# Fitting a nanobody to a HARE-type domain

The surface this nanobody covers spans helices and short strands, mixing aromatic side chains with polar and charged ones. It belongs to an HTH HARE-type domain-containing protein from Mycoplasmatota, possibly one domain of a longer chain. All structures and binding outcomes here are computed predictions, and none comes from an assay.

Target: MTTKTMLDIAIATVSQDPSKEYSFYDIFDKVEEELKDSWVEKFVTPTTTYDKIRETKMGELHRLLTVDKRFEWVPAQNKWVARNI

Starting nanobody: QVQLVESGGGLVQAGDSLRVSCAGSGFTSSIDSMGWFRQAPGKEREFVASIFLSSVTYYADSVRGRFTISRDNAESMMYLQMNSLKPEDTAVYYCAAARNPAGRPDDEGNWDYWGQGTQVTVSS

Residues are numbered sequentially along each chain, without an antibody numbering scheme. Each trial makes replacements in the reference, the best design so far. The first reference is the starting nanobody, which the model cannot place on the target with confidence.

## CDR1 and CDR2

What does F52Y do? It adds a hydroxyl to the binder's Phe52 in CDR2, which has no reliable contacts yet.

Result: predicted binding is reduced. The placement stays uncertain, so contacts offer no explanation.

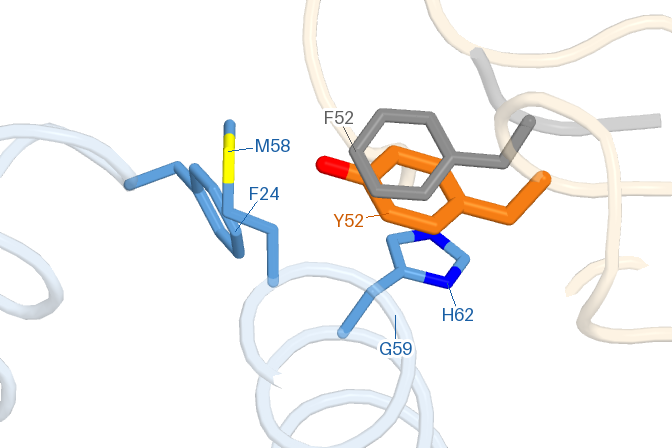
F52Y near the target's Phe24, Met58, Gly59 and His62, with the old side chain gray, the new one orange and target residues blue. Only one of the repeated predictions is pictured each time, with dashes for its possible hydrogen bonds; some don't hold up in repeat predictions, and the text doesn't count them.

How does D32P in CDR1 fare together with L53I in CDR2? Neither Asp32 nor Leu53 has a known partner.

Result: the pair ranks lower. Proline constrains the backbone and isoleucine branches close to it, but without a dependable pose neither can be singled out.

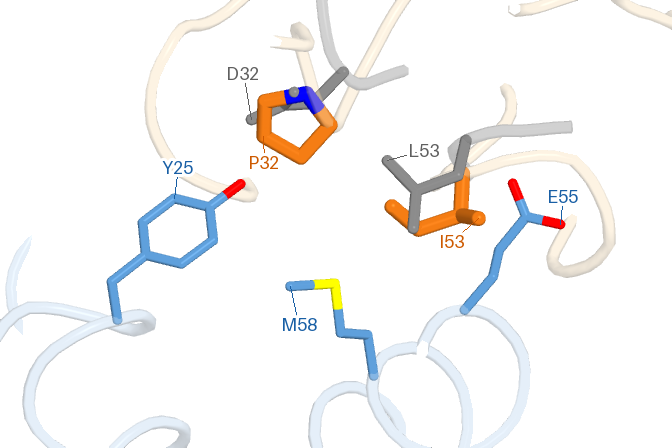
D32P and L53I near the target's Tyr25, Glu55 and Met58.

What about D32I with S55T? The binder's Asp32 and Ser55 likewise lack defined contacts.

Result: this design is more likely to bind, by the model, and becomes the reference. Ile32 grazes the target's Tyr25, and Thr55 rests against the target's Glu55. Shedding a charge beside an aromatic ring and adding a methyl group could both help, though their effects cannot be separated.

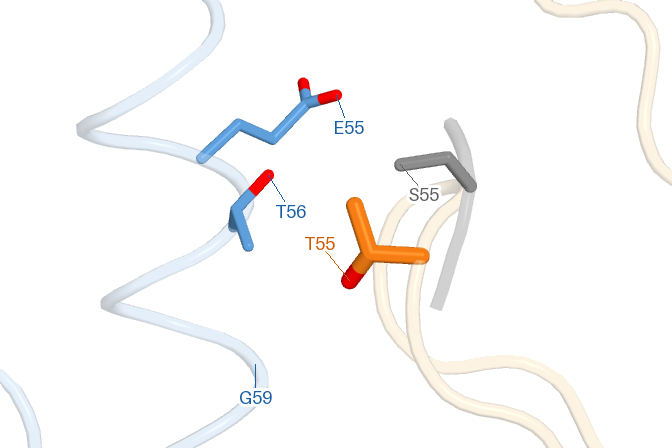
S55T near the target's Glu55, Thr56 and Gly59.

## Along CDR3

What happens with P101I? The binder's Pro101 lies against the target's Phe24 and Tyr25.

Result: the replacement is predicted to diminish binding. The pose becomes uncertain again, perhaps because this reference relies on proline to shape the loop.

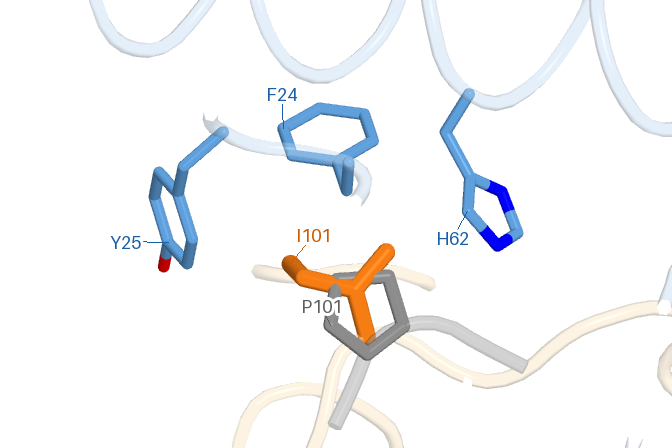
P101I near the target's Phe24, Tyr25 and His62.

How does G103S compare? The binder's Gly103 makes only glancing contact with the target's His62, Thr66, Trp73 and Trp80.

Result: it ranks lower, and the model loses its hold on the placement. There may be no room for a side chain here, or the loop may need backbone angles that favor glycine.

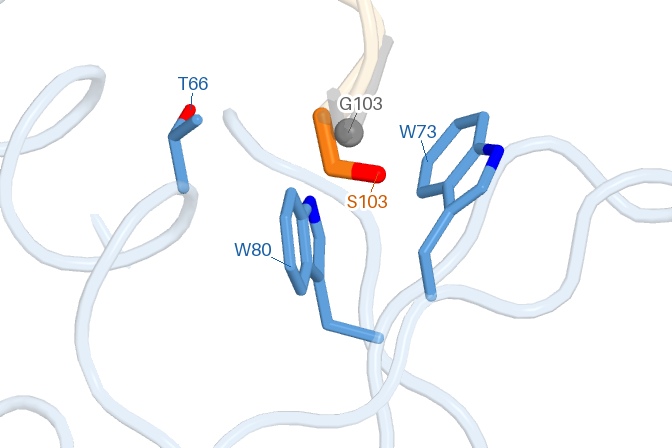
G103S near the target's Thr66, Trp73 and Trp80.

What is the effect of W111Y? The binder's Trp111 has no consistent contact with the target.

Result: predicted binding is improved, and Tyr111 is carried forward. It has no steady target contact either, yet the backbones of the binder's Thr57 and Ala102 gain hydrogen bonds to the target's Arg63 and Trp80, respectively. The binder's Pro101 now meets the target's Trp73. The smaller ring may act indirectly, letting CDR3 settle differently.

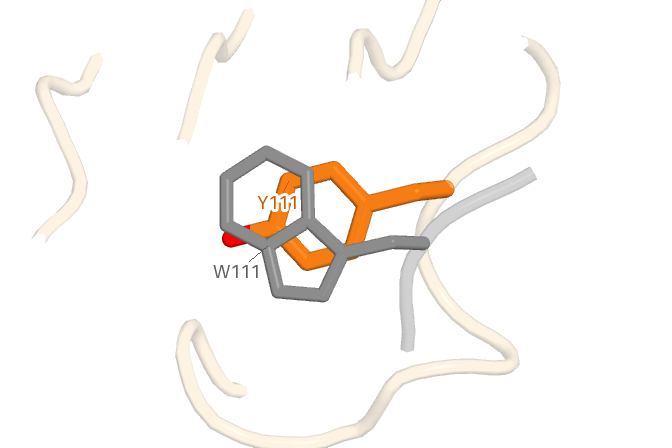
W111Y, with no target residue close enough to be drawn.

## The aromatic residues of CDR2

What does Y58F do? The binder's Tyr58 packs against the target's His62, Arg63 and Thr66, and hydrogen-bonds to His62 and the backbone of Arg63.

Result: the design is far less likely to bind, by the model. No trustworthy pose remains. Only the hydroxyl is removed, which suggests that its hydrogen bonding anchors the loop.

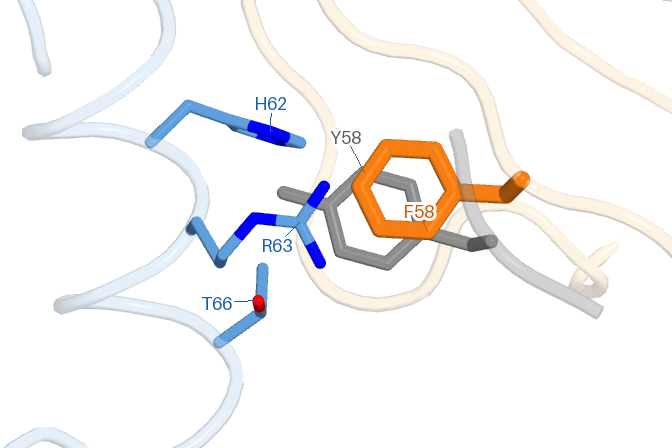
Y58F near the target's His62, Arg63 and Thr66.

And F52L? The binder's Phe52 nestles among the target's Phe24, Met58, Gly59 and His62.

Result: predicted binding is sharply reduced, and the placement becomes unreliable. Leucine is also hydrophobic, but probably cannot cover this patch as a flat ring does.

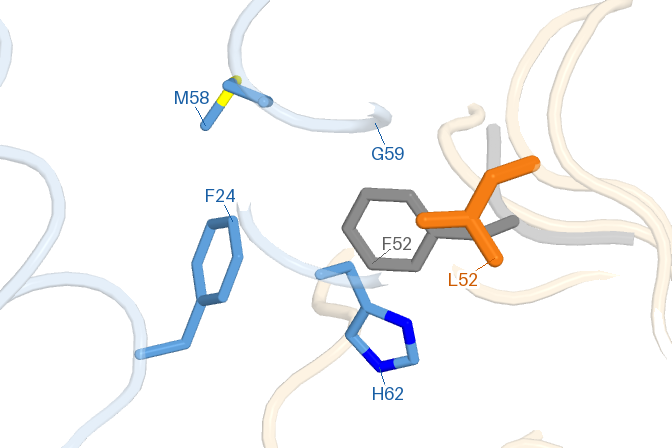
F52L near the target's Phe24, Met58, Gly59 and His62.

## Loop contacts across the helices and strands

How do T57V and R104S fare together? The binder's Thr57 hydrogen-bonds through its backbone to the target's Arg63. The binder's Arg104 lies against the target's Trp73 and Trp80 and hydrogen-bonds to the backbone of Thr66.

Result: the pair ranks far lower. Val57 keeps its backbone bond, but Ser104 only brushes Thr66 and Trp73. The binder's Tyr58 loses Thr66, and Pro101 trades the target's Trp73 and Asn78 for Phe24. Arginine's long, charged side chain suits tryptophan rings, so its removal is the likelier cause, though it is not tested alone.

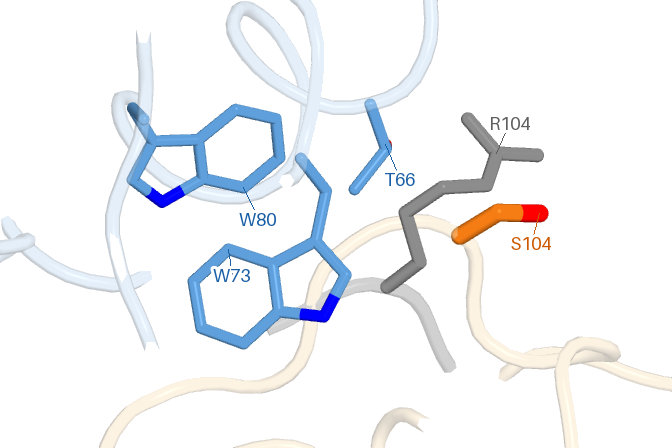
R104S near the target's Thr66, Trp73 and Trp80.

What about I32V with P105M? The binder's Ile32 now packs against the target's Tyr25, and its Pro105 against the target's Thr66.

Result: together they are predicted to diminish binding greatly. The shorter Val32 hardly reaches Tyr25, and Met105 sits against the target's His62 instead of Thr66. Tyr58 loses its Thr66 contact and its bond to the Arg63 backbone. The binder's Pro101 moves from Trp73 to Phe24, while Ala102 picks up Trp73. Shorter reach and a looser CDR3 could both contribute.

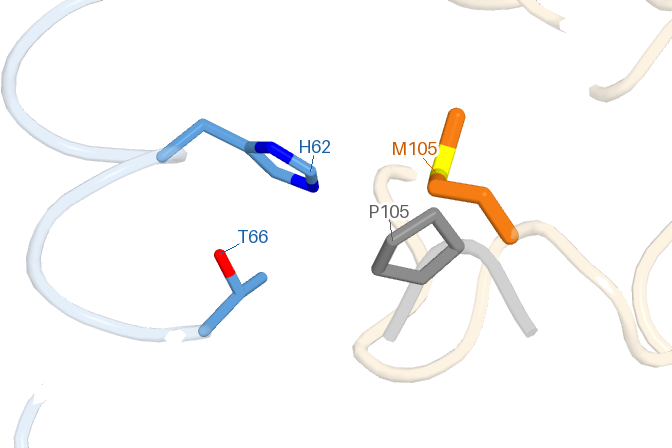
P105M near the target's His62 and Thr66.

What follows from F52H plus L53M? The binder's Phe52 covers the patch around the target's Phe24 and Met58, while its Leu53 touches the target's Glu55 and Met58.

Result: predicted binding is much reduced, with no dependable pose. Histidine is smaller and more polar than phenylalanine, and methionine more flexible than leucine, so either could disturb the fit.

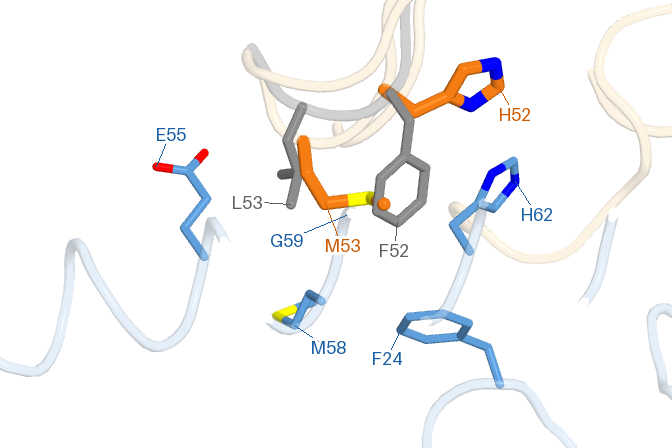
F52H and L53M near the target's Phe24, Glu55, Met58, Gly59 and His62.

How does P105F compare? It puts an aromatic ring where the binder's Pro105 meets the target's Thr66.

Result: it ranks far lower. Phe105 still touches Thr66, but the binder's Leu53, Tyr58 and Pro101 lose their packing against Met58, Thr66 and Trp73, respectively. Both replacements at 105 disturb other contacts, suggesting that compact, rigid proline keeps the loops aligned.

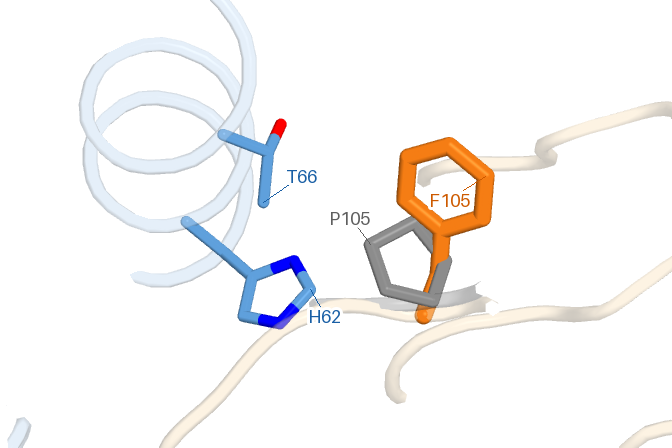
P105F near the target's His62 and Thr66.

What does P101I do in the present reference? Here the binder's Pro101 rests against the target's Trp73 and Asn78.

Result: the replacement is predicted to boost binding, and Ile101 joins the reference. It touches the same residues, perhaps more snugly. When P101I ranked lower, before W111Y, this position faced Phe24 and Tyr25, so its value seems to depend on how the loop sits.

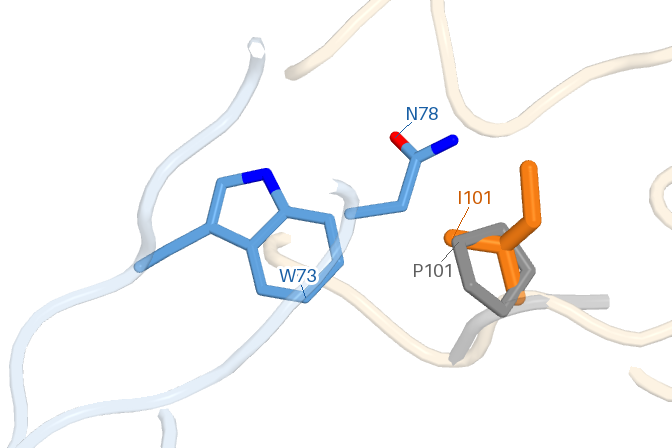
P101I near the target's Trp73 and Asn78.

## Around the target's His62, Arg63 and Trp73

What happens when Y58W is paired with D107Y? The binder's Tyr58 packs and hydrogen-bonds around the target's His62 and Arg63, and also touches Thr66. Its Asp107 both hydrogen-bonds to and packs against the target's Trp73.

Result: the design is much less likely to bind, by the model, and its placement is uncertain. Tryptophan, like phenylalanine, lacks the hydroxyl at 58, while Tyr107 swaps a compact hydrogen-bond acceptor for a bulky ring. Either may be responsible.

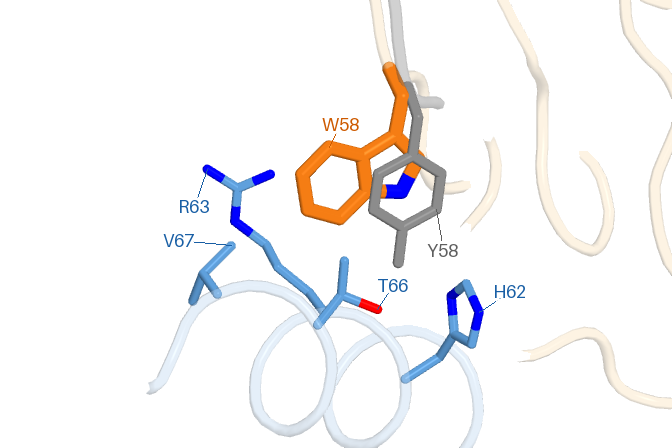
Y58W near the target's His62, Arg63, Thr66 and Val67.

What about F52R? The binder's Phe52 still contacts the target's Phe24, Met58, Gly59 and His62.

Result: predicted binding falls steeply, and the model cannot settle on a pose. A flexible, charged side chain probably suits this largely nonpolar patch poorly.

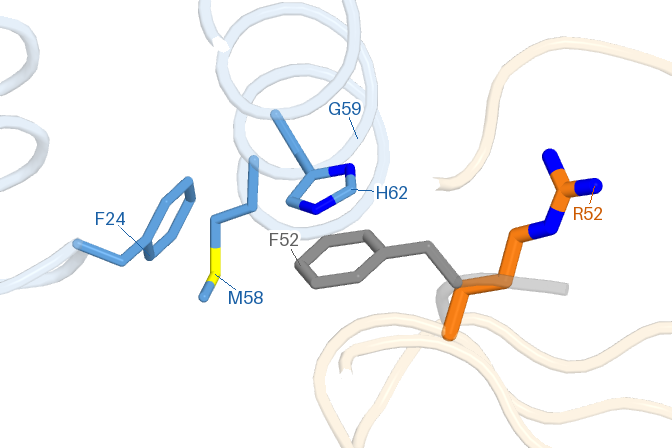
F52R near the target's Phe24, Met58, Gly59 and His62.

What does T57P do? The binder's Thr57 holds the target's Arg63 through a backbone hydrogen bond.

Result: predicted binding is essentially unchanged, and the reference keeps Thr57. Pro57 only skims Arg63, while the binder's Pro105 gains contact with the target's His62. The lost bond may be dispensable, or offset by the new packing.

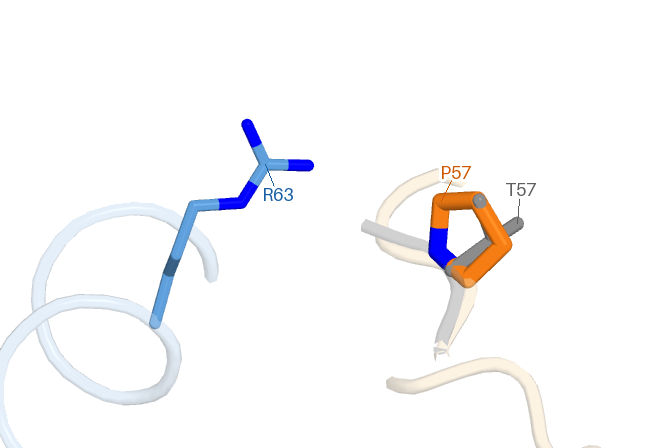
T57P near the target's Arg63.

## What this target wants from a binder

The best design carries D32I, S55T, P101I and W111Y. It ranks far higher than the start, with a confidently predicted interface.

Final nanobody: QVQLVESGGGLVQAGDSLRVSCAGSGFTSSIISMGWFRQAPGKEREFVASIFLSTVTYYADSVRGRFTISRDNAESMMYLQMNSLKPEDTAVYYCAAARNIAGRPDDEGNYDYWGQGTQVTVSS

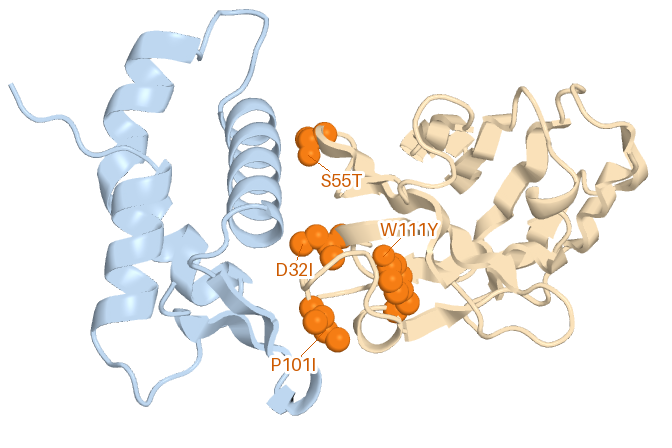
The final complex, with the target pale blue, the binder pale orange and the side chains that differ from the start as orange spheres.

On the target's helices, the predictions favor two aromatic anchors from CDR2: Phe52 on the patch around Phe24 and Met58, and Tyr58, with its hydroxyl, beside His62 and Arg63. Ile32, Leu53 and Thr55 add packing around them, though none is tested alone.

In CDR3, they favor glycine at 103, compact proline at 105 and, once Tyr111 is present, isoleucine at 101 against the target's Trp73 and Asn78. The long Arg104 and the hydrogen-bonding Asp107 also engage Trp73 and look worth keeping, on evidence from paired replacements only. The backbones of the binder's Asn100, Ala102 and Gly103 hydrogen-bond to Tyr25, Trp80 and His62, respectively, so loop shape probably matters as much as side-chain chemistry.

The predictions argue against replacing Phe52, even conservatively, removing the Tyr58 hydroxyl, or enlarging positions 103 and 105.